The target is an MmyB-like transcription regulator ligand binding domain-containing protein from Enterobacterales.

Target sequence: MVDVLDPHPAFVRRANMDIVYWNPAAQSLIVDWAALPPADRNSLKLMFISEAYQQRIHGWEEAARHTLSAFRASYAASNQAQEFEVVIEDLLARSAGFRTLWNYHDVGKIGAGNKTLIDVEGRMQTYTFTSLQIEQAPGMHLIFYLAH

Starting antibody Fv, numbered sequentially along each chain: VH: DVQLQESGPSLVKPSQTLSLTCSVTGDSVTDGNWSWIRKFPGNRLEYMGFVSFLGKAYYNPSLKSRISITRDTSKNQYYLDLNSVTTEDTATYYCANIDRGYWGQGTLVTVSA VL: DIVLTQSPATLSVTPGNSVSLSCRASQSVRNGVHWYQQKSHESPRLLIKYASELLSGIPSRFSGSGSGTDFTLSINSVETEDFGMYFCQQVNYDPVTFGGGTKLEIK

In silico complex, binder last:
């Protein structure tokens, strides 16, 4: 399904933000997930563990707080807390920044928003991203990016 | 009003285990991350580790073979055990929730024969 | 480990004057520096989060700035209750580390 959205970056992730599938455009824009250990293929882990990705996000802290707020909201709503706690435990072990920001207790949904990415030449491109819940697979979201 | 209070011995002999208790009032040890930090003579601070809100402990690698941090949720307390101490472990020990800015007043522990 | 170097080690000031305290990291910590005050026989008190976020209840004469490796705590018009030790802390990389401190004392 996400391959049909190419050349628009698109991927599918679980409620705990584990990445399940991605198209070539998402791989080129965001990160080569195939090159990551399978356990690290997670949007929240990418935000807090990948220095290279952090440097490419204009306004990283605000983006990180928003991502964490969405994760926290999904965690609070989930009846499968273990899937979230595995991600939390890994980040608690690996990221001082995650430990500090977790304490802000912000809660909110990210159904749509903007992200500004910086390429290797320093050029900025803003994308509108959209998150759609997949009705026949509860707890799964389709994410796709549209360039401004 | 959140308060943290360290308690335990002020003198420990080399090779023994240093054991301290932090009593927390005004907040729950099941909420947030609860740390031990020590200040050496000369004002150098060292982050020792913490127990998380999920009940697991995480340690500074420099200490991980000697340190244990645990909690008792029924007493609203958490604990430090530091094994095989030497005189270099002489310090003021603080319990803290550094993410929320809560610190105890500290307790001086001297390691001496 | 990321080393935080604070300077000066001691800063003597007359109340009413302004001061700046330096914290330098051995590698970039982005904006991940917190500032603490510790007076004699008291617990450390958190003043500033993330280089510049002043905590509720801290006087507005305190401010912070910097990013990357160079950070500054500024106190506008020092008051007598401001004397004591000041520490920076980096919060973005394990292990969490602290600076050696700056003692602010009366001139």
């Amino acid at each position: 399904m996400v391959d049909v959205l190419d050349p628009h970056p698109a991927f599918v992730r679980r409620a705990n933000m584990d990445i399940v599938y991605w198209n070539p455009a998402a791989q080129s824009l965001i990160v080569d997930w195939a090159a990551l250990p399978p356990a690290d293929r997670n949007s929240l882990k990418l935000m807090f563990i990948s220095e290279a990705y952090q440097q490419r996000i204009h306004g990283w802290e605000e983006a990180a707080r928003h991502t964490l707020s969405a994760f926290r909201a999904s965690y609070a709503a989930s009846n499968q807390a273990q899937e979230f706690e595995v991600v939390i435990e890994d980040l608690l072990a690996r990221s001082a920044g995650f430990r500090t920001l977790w304490n802000y207790h912000d809660v909110g949904k990210i159904g749509a928003g903007n992200k500004t990415l910086i390429d290797v030449e320093g050029r900025m491109q803003t994308y509108t991203f959209t998150s759609l819940q997949i009705e026949q697979a509860p707890g799964m979201h389709l994410i796709f990016y549209l360039a401004h | 009003d959140v308060q943290l209070q360290e308690s335990g011995p002020s003198l420990v002999k080399p090779s023994q285990t240093l054991s301290l208790t932090c009593s927390v009032t005004g907040d729950s040890v099941t909420d947030g991350n609860w740390s031990w930090i020590r200040k050496f003579p000369g004002n150098r601070l060292e982050y020792m580790g913490f127990v998380s809100f999920l009940g697991k402990a995480y340690y500074n690698p420099s200490l991980k073979s000697r340190i244990s941090i645990t909690r008792d949720t029924s007493k609203n307390q958490y604990y430090l055990d530091l094994n095989s101490v030497t005189t270099e472990d002489t310090a003021t020990y603080y319990c803290a929730n550094i993410d929320r800015g809560y610190w105890g007043q500290g307790t001086l522990v001297t390691v001496s024969a | 480990d990321i080393v935080l170097t604070q300077s000066p080690a001691t800063l003597s000031v007359t109340p009413g004057n302004s001061v700046s305290l330096s914290c330098r990291a051995s590698q970039s910590v982005r904006n991940g520096v917190h500032w603490y005050q510790q007076k004699s026989h008291e617990s450390p008190r958190l003043l500033i989060k993330y280089a510049s976020e002043l905590l509720s209840g801290i006087p507005s004469r305190f401010s912070g700035s910097g990013s990357g490796t160079d950070f500054t705590l500024s106190i506008n018009s020092v008051e007598t209750e401001d004397f004591g030790m000041y520490f920076c802390q980096q919060v973005n990389y394990d292990p969490v580390t602290f600076g050696g401190g700056t003692k602010l004392e009366i001139k």

Every structure here is computed, and every binding outcome is a prediction from a modelled interface, not a measurement.

Problem: What happens when the starting design takes light-chain G32F, in CDR-L1?

Solution: It is predicted to bind more tightly. Glycine makes no steady contact, whereas phenylalanine rests against the target's W60, G97 and L101, probably covering a hydrophobic patch that glycine leaves bare. Light-chain Y50 also gains a hydrogen bond to the backbone of target T100. This variant becomes the working design.

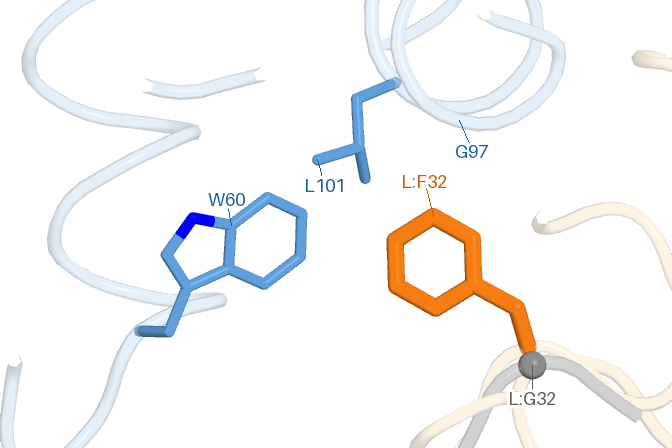
Light-chain G32F, with the old residue in gray, the new side chain in orange and target W60, G97 and L101 in blue. Only one of the repeated predictions is pictured each time, with dashes for its possible hydrogen bonds; a bond that most other predictions lack is treated as absent in the text.

Problem: How does the same position respond to an added hydroxyl, through light-chain F32Y?

Solution: The predicted loss is large. Tyrosine still meets target G97, but lies against E61 and T100 instead of W60 and L101. Light-chain Y50 loses its new hydrogen bond, and light-chain Y93 its packing against target E51. The polar hydroxyl may draw the ring off the hydrophobic patch. Phenylalanine stays.

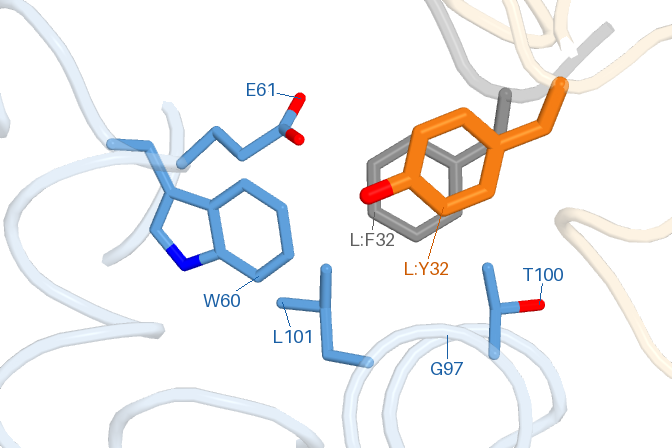
Light-chain F32Y beside target W60, E61, G97, T100 and L101.

Problem: What does the framework mutation light-chain K49H do?

Solution: Predicted binding is essentially unchanged. Lysine only grazes target Y104, while histidine sits more fully against it. That closer contact brings no clear benefit, so the working design keeps lysine.

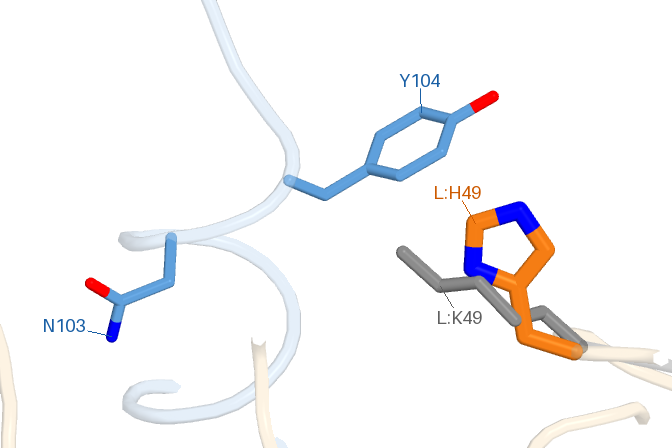
Light-chain K49H near target N103 and Y104.

Problem: What comes of heavy-chain F53W + light-chain R30Y + light-chain L55M, in CDR-H2, CDR-L1 and CDR-L2 respectively?

Solution: The modelled interaction gets stronger. Tryptophan covers the same target residues as phenylalanine, I88, L92 and W102, with a broader ring. At light-chain position 30, arginine hydrogen-bonds to target Q54 and touches W60; tyrosine leaves Q54 and lies against W60 and E61. Neither residue at light-chain position 55 makes steady contact.

Heavy-chain L54 loses contact with target I88, and light-chain N31 loses its hydrogen bond to target E61. Added aromatic surface may outweigh those losses, although the trial cannot credit any single mutation. All three carry forward.

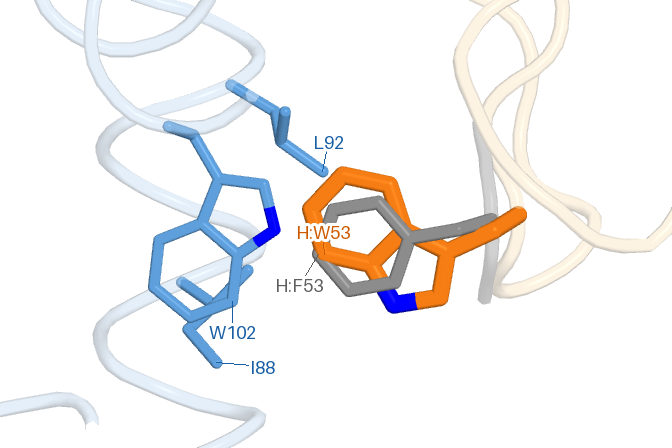
Heavy-chain F53W with target I88, L92 and W102.

Problem: How does the working design fare with heavy-chain W53I + heavy-chain R100Y + light-chain V91F?

Solution: It is predicted to bind far more weakly, and no reliable bound structure emerges. Beforehand, the tryptophan covers its hydrophobic patch, the CDR-H3 arginine just brushes target N103, and the CDR-L3 valine nestles against target T100 while its backbone hydrogen-bonds to G97 and T100. Shrinking the tryptophan or crowding those bonds could each be costly. None of the mutations is kept.

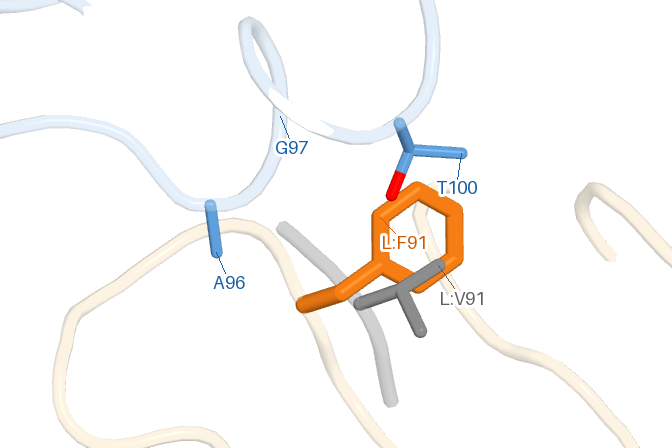
Light-chain V91F with target A96, G97 and T100.

Problem: What if light-chain Y30L replaces that CDR-L1 ring with a branched side chain?

Solution: The modelled interaction gets much weaker. Leucine keeps the contact with target W60 but loses the one with E61, and the return of light-chain N31's hydrogen bond to E61 does not compensate. A broad, flat ring plausibly fits this surface better, so tyrosine remains.

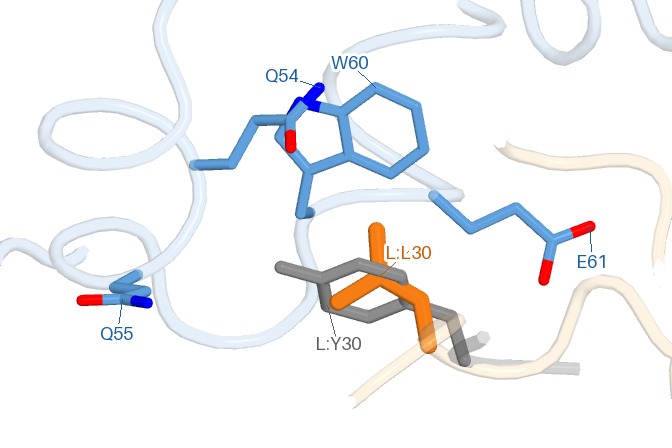
Light-chain Y30L alongside target Q54, Q55, W60 and E61.

Problem: Back in the framework, what is the effect of light-chain K49I?

Solution: The complex is predicted to be about as stable as before. Lysine now rests against target Y104, while isoleucine makes no lasting contact. Heavy-chain W53 also loses touch with target L92, and light-chain Y93 loses its hydrogen bond to target E51. The contacts do not explain why this costs so little. Lysine stays.

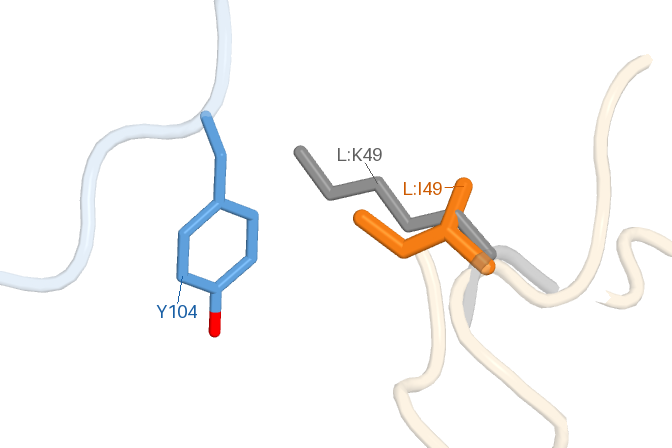
Light-chain K49I and target Y104.

Problem: What follows from heavy-chain F50W + light-chain E53R + light-chain V91I?

Solution: The combination is predicted to destabilize the complex greatly, leaving no trustworthy placement on the target. In the working design, the CDR-H2 phenylalanine leans on target R99, the CDR-L2 glutamate hydrogen-bonds to target Y104, and the valine holds CDR-L3 against target G97 and T100. Extra bulk or the charge reversal could be responsible. All three mutations are dropped.

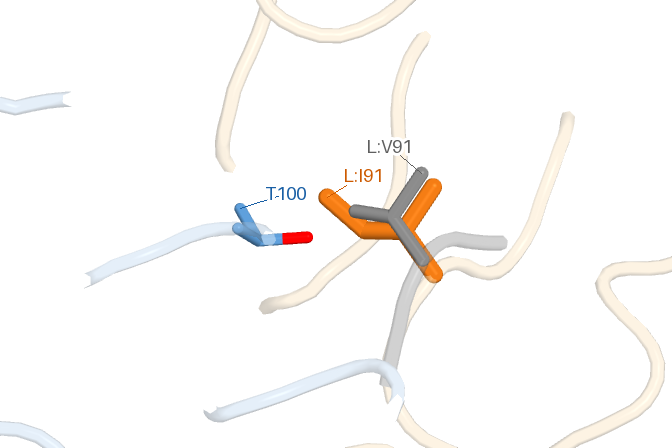
Light-chain V91I next to target T100.

Problem: How does CDR-H2 respond to heavy-chain L54Y?

Solution: The result is a predicted loss. Leucine touches target E85 and E89, whereas tyrosine shifts to E89 and L92. Light-chain Y93 also loses its hydrogen bond to target E51. The longer side chain may fit less comfortably along this helix and nudge the antibody's position. Leucine is retained.

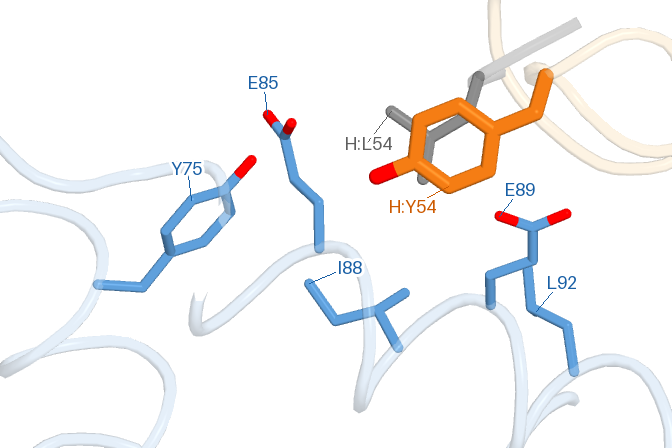
Heavy-chain L54Y among target Y75, E85, I88, E89 and L92.

Problem: Where does heavy-chain F50V + heavy-chain D99Y + light-chain F32R lead?

Solution: Predicted binding is far weaker, and the modelled complex is too uncertain to read. The original heavy-chain residues contact target R99 and N103 respectively, while light-chain F32 covers target W60, G97, T100 and L101. Putting a charge on that largely nonpolar patch is a plausible cause, though the other mutations may contribute. The working design stands.

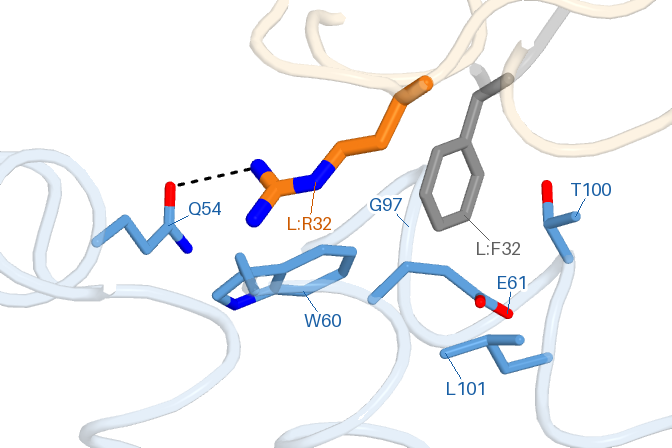
Light-chain F32R with target W60, G97, T100 and L101.

Problem: What does lengthening an acidic side chain in CDR-L3 do, with light-chain D94E?

Solution: There is no clear predicted gain or loss. Both acids touch target A96 and form a salt bridge with R99, and glutamate also reaches S95. Heavy-chain N33 and Y47 pick up contacts with target R99, and light-chain N92 gains a backbone hydrogen bond to target A96, but heavy-chain L54 loses target E89. The shared salt bridge may matter more than these rearrangements. Aspartate stays.

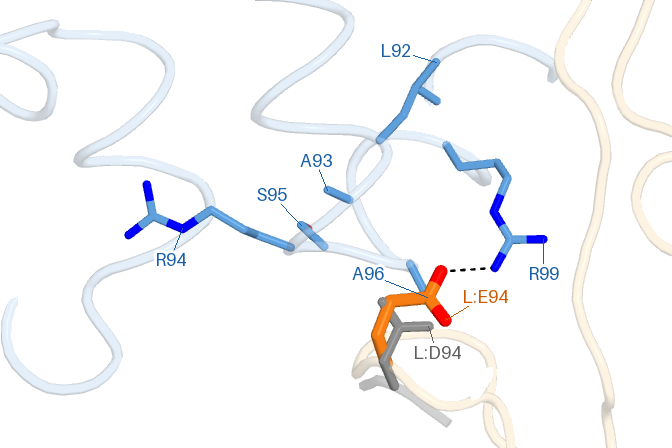
Light-chain D94E near target S95, A96 and R99.

Problem: What is the result of heavy-chain G32D + light-chain Y50Q + light-chain Y93V?

Solution: Together they are predicted to stabilize the complex. In CDR-H1, aspartate lightly touches target N103 and H105, where glycine has no steady contact. In CDR-L2, glutamine keeps target Y104 but gives up tyrosine's packing against T100 and L101 and its hydrogen bond to the T100 backbone. In CDR-L3, valine skims target A96 instead of hydrogen-bonding to and resting on E51.

With so much contact given up, the gain has no obvious explanation, and no mutation can claim it alone. All three enter the working design.

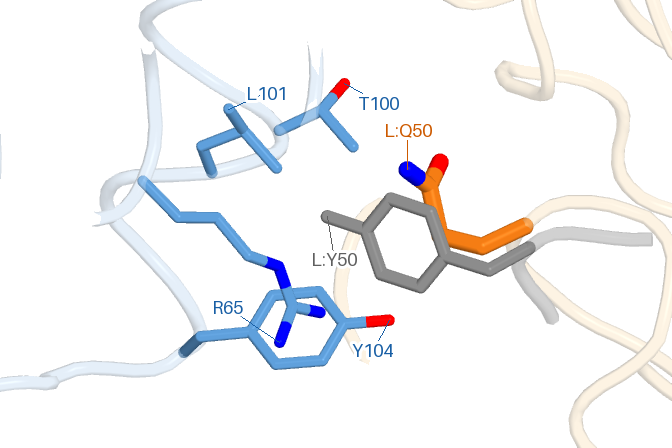
Light-chain Y50Q with target R65, T100, L101 and Y104.

Problem: How does heavy-chain F50Y + light-chain Y30F + light-chain F32R turn out?

Solution: It brings a large predicted loss, with no dependable binding geometry. The mutations add a hydroxyl to the ring beside target R99, remove one from the ring on target W60, and put arginine where phenylalanine spans target W60, E61, G97, T100 and L101. Suspicion again falls on the arginine, but it is not tested alone. Nothing carries forward.

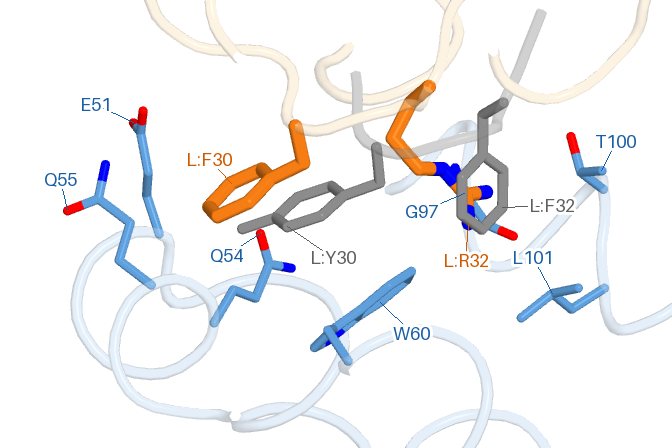
Light-chain Y30F + light-chain F32R with target Q54, W60, G97, T100 and L101.

Problem: What happens with heavy-chain S52Y + heavy-chain R100G + light-chain K49F?

Solution: The antibody is predicted to bind much more weakly. In CDR-H2, serine only brushes target L92, while tyrosine lies against L92 and E89 and hydrogen-bonds to E89. Glycine removes arginine's faint contact with target H105, and phenylalanine adds target T100 to lysine's contact with Y104.

Elsewhere, heavy-chain N33 and light-chain Q50 gain hydrogen bonds to target N103 and R65 respectively, and light-chain Y30 regains target E61. However, heavy-chain W53, heavy-chain L54 and light-chain Q50 lose their respective packing against target L92, E89 and Y104. Disturbed packing or a more flexible CDR-H3 may outweigh the new bonds. These mutations are set aside.

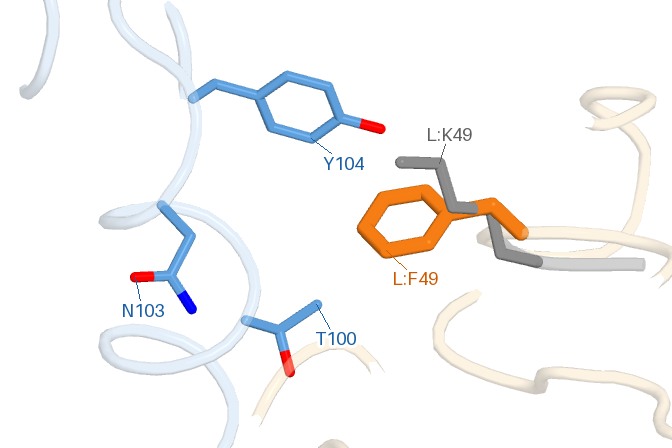
Light-chain K49F beside target T100, N103 and Y104.

The best design overall is predicted to bind far more tightly than the start. It carries heavy-chain G32D + F53W and light-chain R30Y + G32F + Y50Q + L55M + Y93V.

Final sequence: VH: DVQLQESGPSLVKPSQTLSLTCSVTGDSVTDDNWSWIRKFPGNRLEYMGFVSWLGKAYYNPSLKSRISITRDTSKNQYYLDLNSVTTEDTATYYCANIDRGYWGQGTLVTVSA VL: DIVLTQSPATLSVTPGNSVSLSCRASQSVYNFVHWYQQKSHESPRLLIKQASELMSGIPSRFSGSGSGTDFTLSINSVETEDFGMYFCQQVNVDPVTFGGGTKLEIK

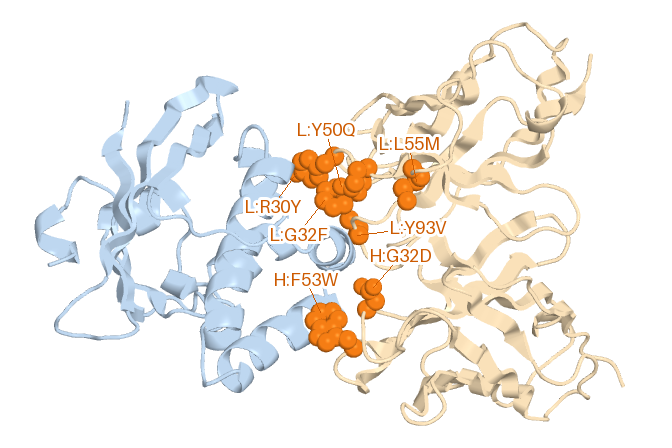
The whole final complex, with the target in pale blue, the antibody in pale orange and the side chains that differ from the start as orange spheres.

For this target, the predictions favor aromatic side chains on two hydrophobic patches. Around target W60 and L101, they prefer phenylalanine at light-chain position 32 over glycine or tyrosine, and tyrosine at light-chain position 30 over leucine. On target I88, L92 and W102 they favor heavy-chain W53, although that evidence comes from combined mutations. Heavy-chain D32 and light-chain Q50 and V93 are likewise favored only as a set.

Around those patches, the confidently modelled final interface uses salt bridges from light-chain D94 to target R99 and from heavy-chain K56 to target E89, plus backbone hydrogen bonds from light-chain V91 and N92 to target G97. Heavy-chain F50, L54 and Y58 add packing, and light-chain E53 hydrogen-bonds to target Y104. Light-chain position 94 accepts either acid, and light-chain position 49 tolerates lysine, histidine or isoleucine.

The predictions argue against a hydroxyl on light-chain F32 and against tyrosine at heavy-chain position 54. More tentatively, they warn against arginine at light-chain position 32, extra bulk at light-chain position 91 and replacing heavy-chain F50. Above all, they favor a good fit on the hydrophobic patches over simply adding contacts.